# Fitting a minibinder to a helical patch on Pcar_0065

How do you cover a greasy patch of protein when charged side chains stand all around it? This site on the UPF0758 protein Pcar_0065, from Syntrophotalea carbinolica, mixes valine, leucine, methionine and phenylalanine with arginines and acidic residues. A binder has to shield the nonpolar surface while leaving each charge either water or a suitable partner.

The target sequence is: MPAIKDWPEDERPREKLLHRGAEALSDAELLALILRSGDAASGHSALDQGRLLIQQFDTLRQMATATTSELQAIKGIGPAKAAELQAVFELARRFGRNPLRPGDRYTSPQAVFAHFHERLRDHKRERFIALLLDSKNRLLREVGISEGSLTASIVHPRDVFAPVVRESAAAVLFVHNHPSGDPSPSREDLDITQRLREVGELMGVRVLDHIIIGDEGYVSLADRGVL

The starting binder, 78 residues long, is: MSPYLRRIMRVLLEFVELMKGNLTRAQFEELERQMKEIYNIYRRLGGDPDELMLMIEAYQVVKLVADLILAEQARAAQ

Predicted structure:
């Protein structure tokens, strides 16, 4: 009979990780390791608390955007546990970064997407960014051009090309996100891209690409033959 | 490309060269006068609306950059 009652050590997240690897653990089990202990007042184990967190926030991504106050709404999650969760999510964001630093050479739309994907995918507003490049396609500077509201943002060529001219950039590359998560270009995206290319030609500045960031991918307007 | 838009491009090249040194207000005002004159002549001749708009956009870039440079020079002189 009931060797099952004797299984608590086989079901313990720490021992499971050490014997079977981290890949064997559920999200709730990983959260239980971070939380370390349950809450005696409620009778919830750390695993129970991990399950409650997932139930409340639905996904790890949503949980990672939670405030300390929102995390503490879960019974047994005090300021210390909320801070530990936020520290883990901050480390995860830092681990996932793909830096694009001044002096780095532009090589592909994929490299730009890798850098901007996590920064932009959860934004509820459209952000339009210009990457200023030298004559060897090396990054001089990243410039935020606009940030929209619930309505469409407006991009004016003067706001794009004034910093391009001041920095003596030889080329420029555009990046923006669609809060919808769909990277397909709108008519307005195509129109502004064409306008910016035309002003760039007048100013002697190459417009290399316009990359639209969605939830799971991107569109390069240069790859589509628009540029 | 019309000869009028080509003239604008030459003014833009001159502006970029002047920016490398100490741009003066008099230099900017002369470039501004040239750009406005070219635009007004082309407009009166019934110039291409798309080219006329590009001339306006180029002027706005030049104006914004010049205003920033001249304002910075004024602060440095204080």
């Amino acid at each position: 009979m009931p060797a099952i009652k004797d299984w608590p050590e086989d079901e313990r997240p720490r021992e499971k990780l050490l014997h079977r690897g981290a890949e064997a653990l559920s999200d709730a089990e990983l959260l239980a390791l971070i939380l370390r202990s349950g809450d005696a007042a409620s009778g919830h184990s750390a695993l129970d608390q991990g399950r409650l967190l997932i139930q409340q926030f639905d996904t790890l991504r949503q949980m990672a955007t939670a405030t300390t106050s929102e995390l503490q709404a879960i019974k047994g999650i005090g300021p210390a546990k909320a801070a530990e969760l936020q520290a883990v999510f901050e480390l995860a964001r830092r681990f996932g970064r793909n830096p694009l630093r001044p002096g780095d050479r532009y090589t592909s739309p994929q490299a730009v997407f890798a850098h901007f994907h996590e920064r932009l995918r959860d934004h509820k507003r459209e952000r339009f960014i210009a990457l200023l490049l030298d004559s060897k396609n090396r990054l001089l500077r990243e410039v935020g051009i606009s940030e929209g509201s619930l309505t469409a943002s407006i991009v004016h060529p003067r706001d794009v090309f004034a910093p391009v001219v001041r920095e003596s950039a030889a080329a420029v590359l555009f990046v923006h996100n669609h809060p919808s998560g769909d990277p397909s270009p709108s008519r307005e995206d195509l129109d502004i891209t064409q306008r910016l290319r035309e002003v760039g030609e007048l100013m002697g500045v190459r417009v290399l690409d316009h990359i639209i960031i969605g939830d799971e991918g991107y569109v390069s307007l240069a790859d589509r033959g628009v540029l | 490309m019309s000869p009028y838009l080509r003239r604008i491009m030459r003014v833009l090249l001159e502006f970029v060269e002047l920016m490398k040194g100490n741009l003066t207000r008099a230099q900017f005002e002369e470039l501004e006068r040239q750009m406005k004159e070219i635009y007004n002549i082309y407009r009166r001749l019934g110039g291409d609306p798309d080219e006329l708009m590009l001339m306006i956009e180029a002027y706005q870039v030049v104006k914004l950059v010049a205003d920033l440079i001249l304002a910075e020079q004024a602060r440095a002189a204080q």

The binder meets the site with two helices. Helix 1 lies against target residues L202 and M203 and reaches V165 and R166. Helix 3 runs from the target's E198 and V199, past R158, F161 and A162, to R166.

All structures here are computer models, and all binding effects are predicted from them rather than measured. Each step makes one replacement in the parent sequence, meaning the best design so far.

1. Does L12E show enhanced affinity over the starting design? No, predicted affinity is greatly diminished. In helix 1, the binder's L12 rests against the target's L202 and M203, and the glutamate variant has no dependable bound arrangement. A likely reason is the cost of pulling a negative charge out of water and setting it beside two nonpolar side chains.

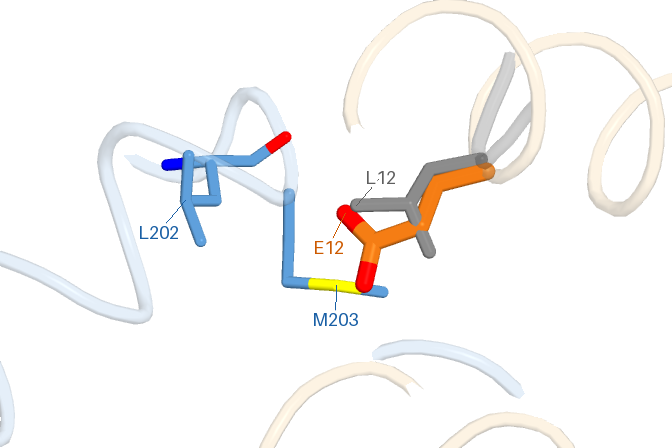
L12E overlaid on the parent's pose, with the old side chain in gray, the new one in orange, and target residues L202 and M203 in blue. Throughout, dashed lines are the polar contacts of just the one model drawn; only those that persist from model to model count as bonds in the text.

2. Is E72W a gain or a loss for binding? Seemingly a loss, and the predicted loss is large. The binder's E72, late in helix 3, forms a salt bridge with the target's R166. Tryptophan can stack against arginine but offers no opposite charge, which may be why this variant cannot be placed with confidence.

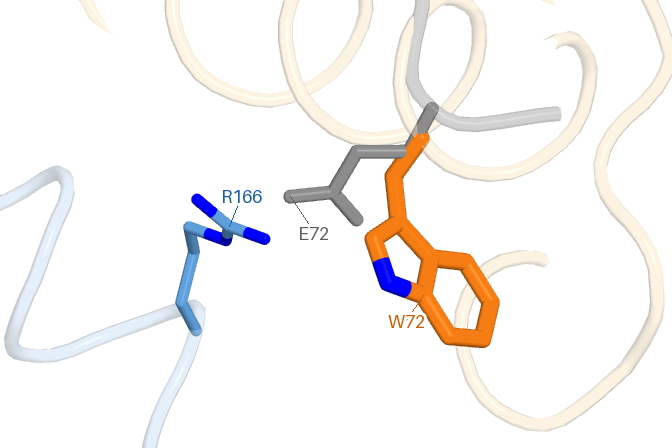
E72W overlaid on the parent's pose, beside target residue R166.

3. What's the binding verdict on E57T? Unfavorable: much weaker predicted binding. E57, in the binder's helix 3, lies against the target's P157 and V199. The variant's position is uncertain, but threonine is shorter and less comfortable in a helix, so it plausibly fails to reproduce the glutamate's fit.

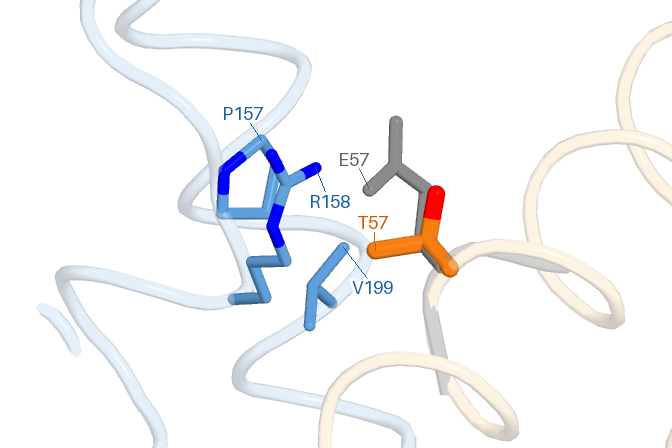
E57T superimposed on the parent's pose, with target residues P157, R158 and V199.

4. Does V65L undermine what the parent sequence already does well? Yes, severely, according to the prediction. The binder's V65 sits on helix 3 among target residues A162, V165 and R166. Leucine adds only one carbon, yet no convincing complex emerges. The space may suit a compact side chain and little more.

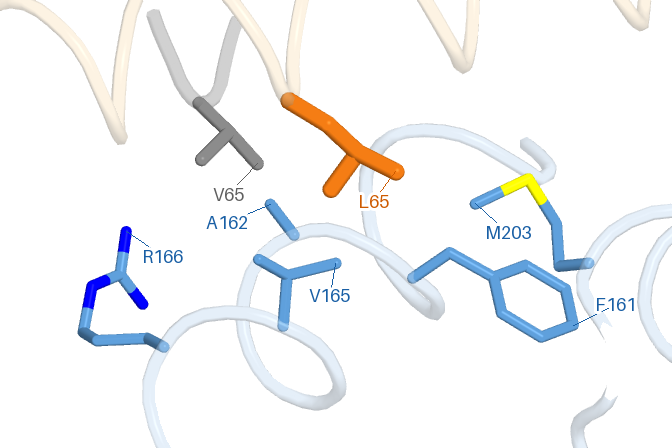
V65L among target residues F161, A162, V165, R166 and M203.

5. Should we expect L54V to boost binding? No, expect a steep decline. L54 on the binder's helix 3 touches the target's E198 and V199. Valine keeps the nonpolar character but has less reach, and it may leave a gap, although the variant's placement is too doubtful to confirm one.

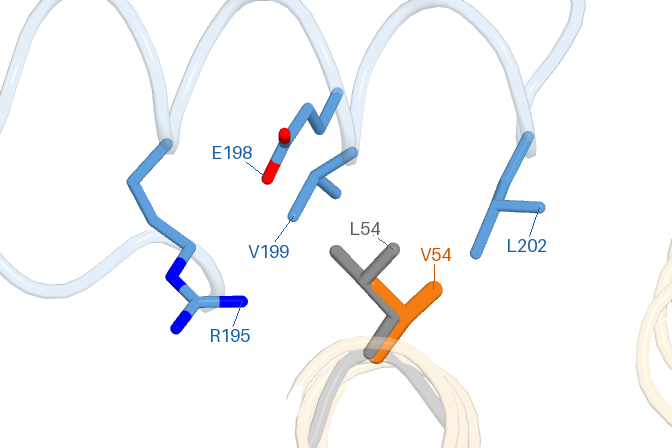
L54V laid over the parent's pose, near target residues R195, E198, V199 and L202.

6. Is E57L a help, a hindrance, or neither? A major hindrance to predicted binding. Leucine looks like a natural partner for the target's P157 and V199, which the binder's glutamate touches, but the variant finds no reliable fit. Those nonpolar contacts do not explain the result. Since threonine also fares badly, the acidic group itself may matter.

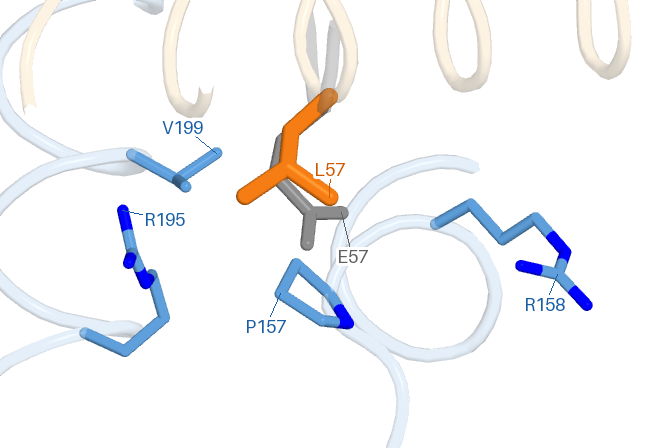
E57L overlaid on the parent's pose, with target residues P157, R158, R195 and V199.

7. Does L5F enhance affinity over the parent sequence? No, computed affinity falls sharply. L5, near the start of the binder's helix 1, leans on the target's L202. With phenylalanine the docking becomes uncertain, perhaps because a flat, rigid ring cannot nestle against that leucine as a branched side chain does.

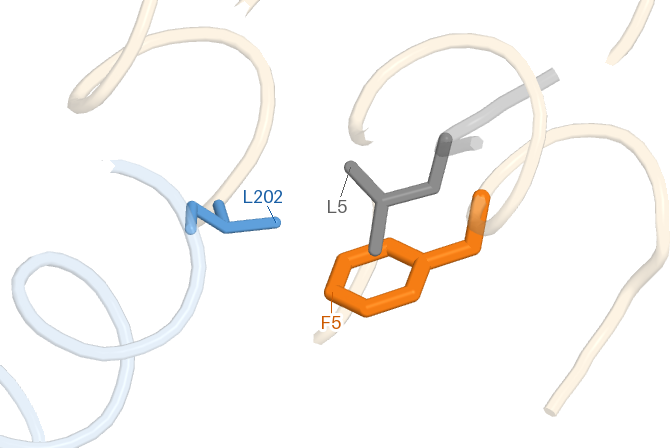
L5F next to target residue L202.

8. Would you call Q60F a gain or a loss? A heavy loss, in the model. Q60 on the binder's helix 3 lies along the target's R158, and the variant yields no trustworthy contacts to compare. A flexible, polar glutamine may be an easier neighbor for this arginine than a bulky ring.

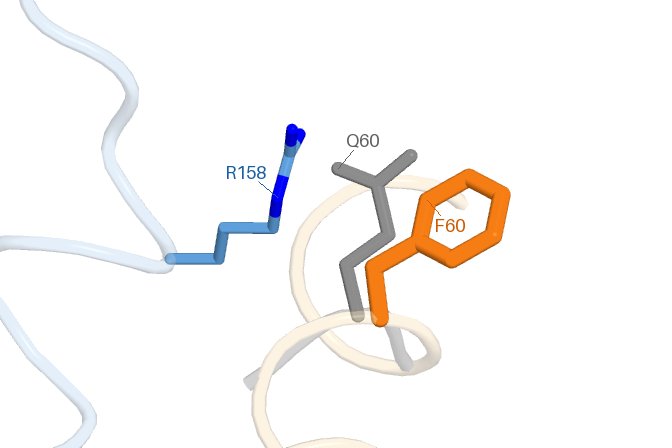
Q60F superimposed on the parent's pose, beside target residue R158.

9. What's the verdict on M9F? Unfavorable, with binding predicted to be far weaker. M9 in the binder's helix 1 also touches the target's L202. Methionine can bend around a neighbor, and losing that flexibility could explain why the phenylalanine variant has no well-defined place on the target.

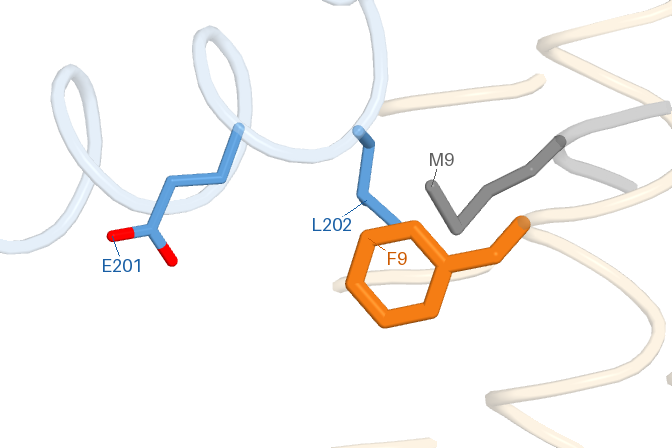
M9F with target residues E201 and L202.

10. Does V61W undermine the parent sequence's hold on the target? Yes, the modelled binding is far worse. The binder's V61, midway along helix 3, sits against the target's R158 and F161. No credible complex results with tryptophan, whose large double ring probably holds the helix away from the surface.

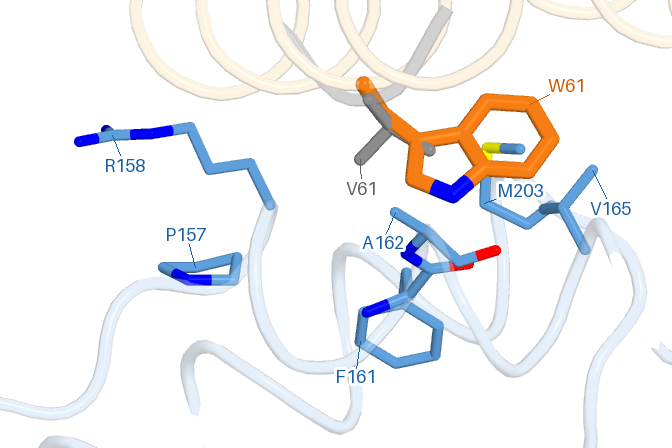
V61W laid over the parent's pose, among target residues including R158, F161 and A162.

11. Should we expect a boost from D50H? Yes, a large boost is predicted. D50 on the binder's helix 3 only grazes the target's R195, whereas histidine rests against the target's E198 and hydrogen-bonds to it. Farther along, the binder's L64 gains contact with the target's R158. The benefit plausibly comes from exchanging a negative charge near E198 for a hydrogen-bond donor. D50H joins the parent sequence.

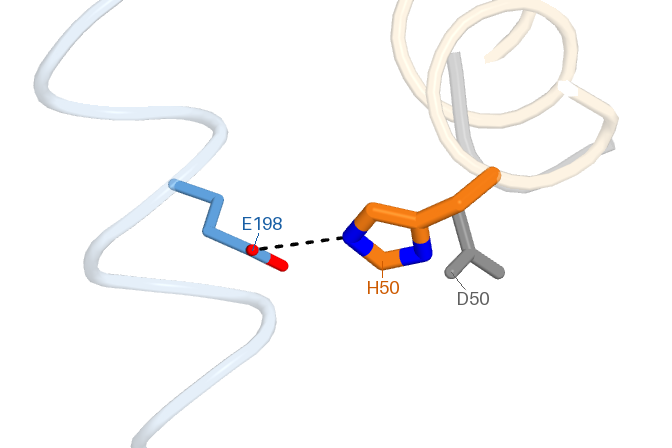
D50H beside target residue E198.

12. Does V61L help, hinder, or do neither? It greatly hinders predicted binding. In the parent sequence, now carrying H50, V61 still meets the target's R158 and F161. Leucine is a far smaller enlargement than tryptophan, yet it too leaves the binding mode unresolved, suggesting very little spare room.

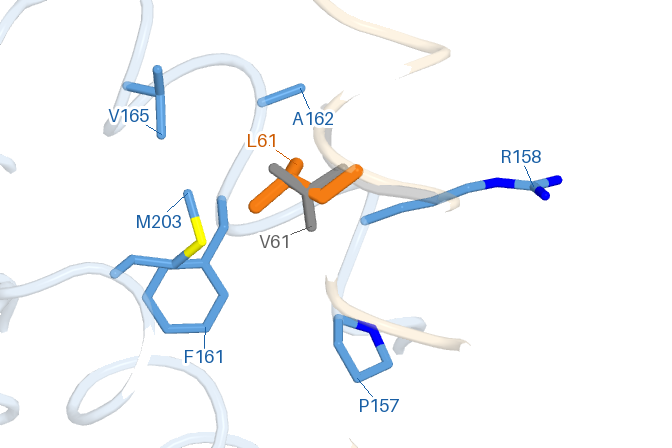
V61L overlaid on the parent's pose, with target residues including R158, F161 and M203.

13. Does V61F show enhanced affinity? No, predicted affinity is much diminished. The binder's valine fits against the target's R158 and F161, while the variant cannot be positioned reliably. Pairing a ring with F161 sounds attractive, but leucine, phenylalanine and tryptophan together point to a limit on size.

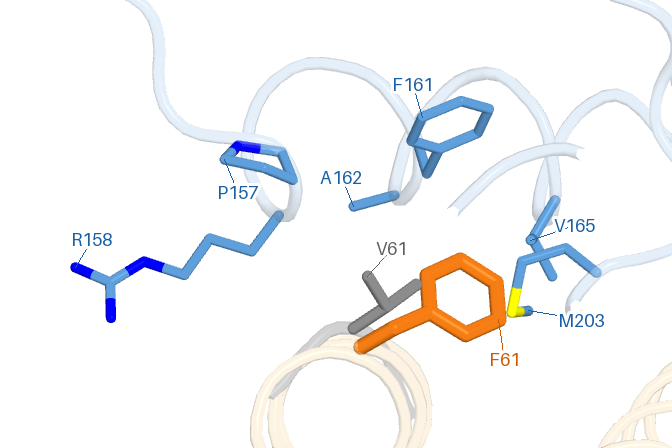
V61F superimposed on the parent's pose, near target residues including R158, F161 and V165.

14. Is E57K a gain or a loss? Seemingly a large loss in computed binding. In the current parent sequence, E57 touches the target's V199 and R195 and forms a salt bridge with the latter. Lysine would put a positive charge beside that arginine, and the model settles on no clear complex. All three replacements tried here remove the acid, a plausible common cause.

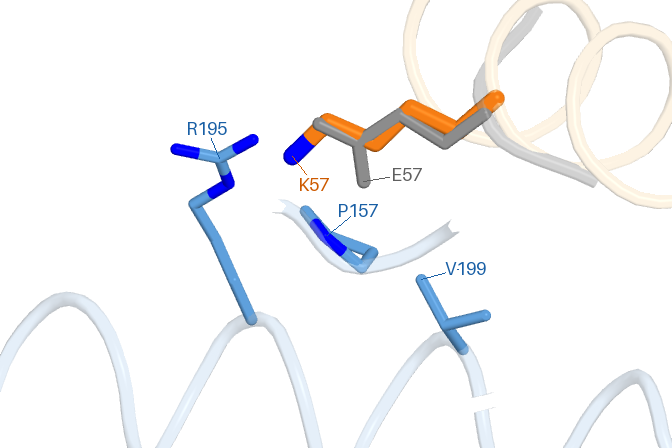
E57K laid over the parent's pose, with target residues P157, R195 and V199.

15. What's the binding verdict on M19A? Favorable: stronger predicted binding. M19 in the binder's helix 1 lies against the target's V165 and R166, while alanine only brushes V165. The binder's E57 also loses touch with the target's V199. Lost contacts do not explain a gain, though the methionine may crowd this edge of the site. M19A is carried forward alongside D50H.

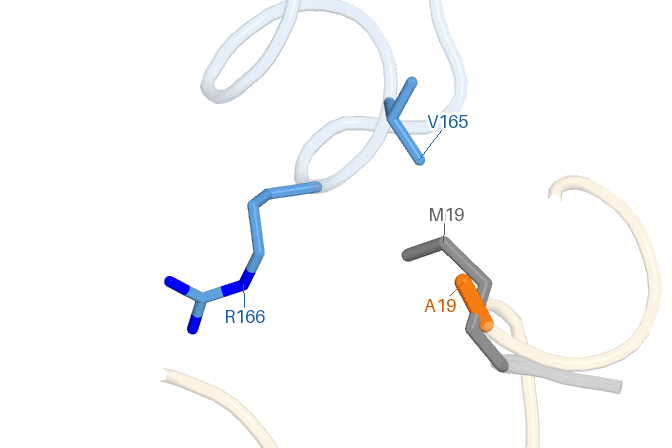
M19A near target residues V165 and R166.

16. Does L12S undermine what the parent sequence does well? No, it is predicted to build on it. The binder's leucine touches the target's L202 and M203, and serine keeps only M203. However, the binder's L13 now reaches M203 too, and its E57 regains the target's V199. A small, neutral residue may let the helices settle without the charge that glutamate brings to this position. L12S is kept.

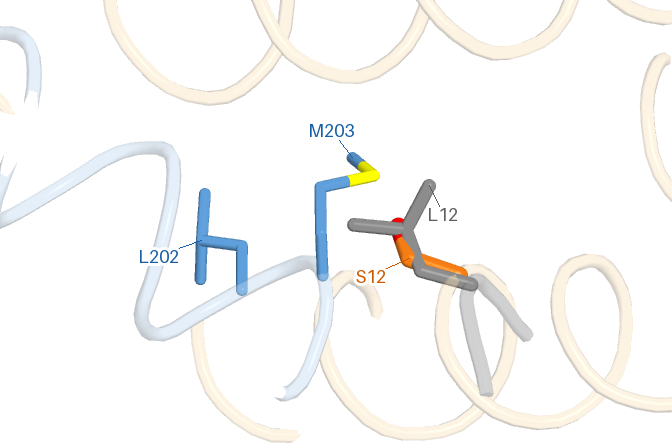
L12S beside target residues L202 and M203.

The best design overall is L12S/M19A/D50H, predicted to bind far better than the start, with a confidently modelled interface.

Its sequence is: MSPYLRRIMRVSLEFVELAKGNLTRAQFEELERQMKEIYNIYRRLGGDPHELMLMIEAYQVVKLVADLILAEQARAAQ

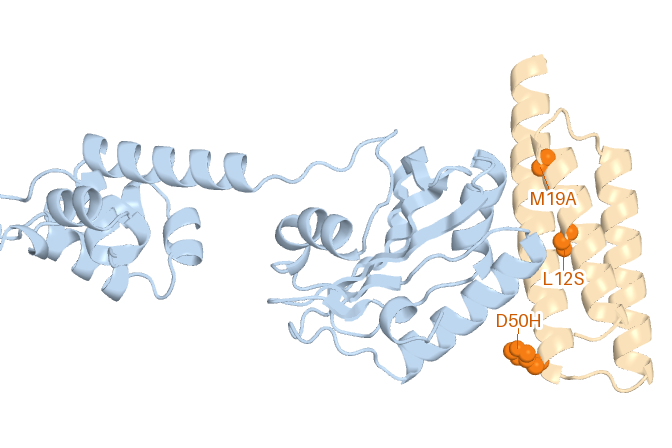
The whole final complex, with the target in pale blue, the binder in pale orange, and the side chains of L12S/M19A/D50H as orange spheres.

So what does this target want from a binder? At the center, the predictions favor compact nonpolar side chains on helix 3. The binder's V61 meets target residues R158, F161 and M203, and its V65 meets A162, V165 and R166. Binder leucines at 54, 64 and 68 extend that surface, and Q60 lies along the target's R158.

Around this core, the predictions favor matched polar partners: binder H50 hydrogen-bonding to target E198, and binder glutamates at 57 and 72 pairing with target R195 and R166, respectively. On helix 1, they favor L5 and M9 against the target's L202, and small, uncharged residues at 12 and 19. The binder's L13 and V16 then cover the target's M203 and V165.

The changes to avoid, by the same predictions, are enlarging either central valine, shortening L54, removing either salt-bridging glutamate, placing an acid at 12, and putting phenylalanine at 5, 9 or 60.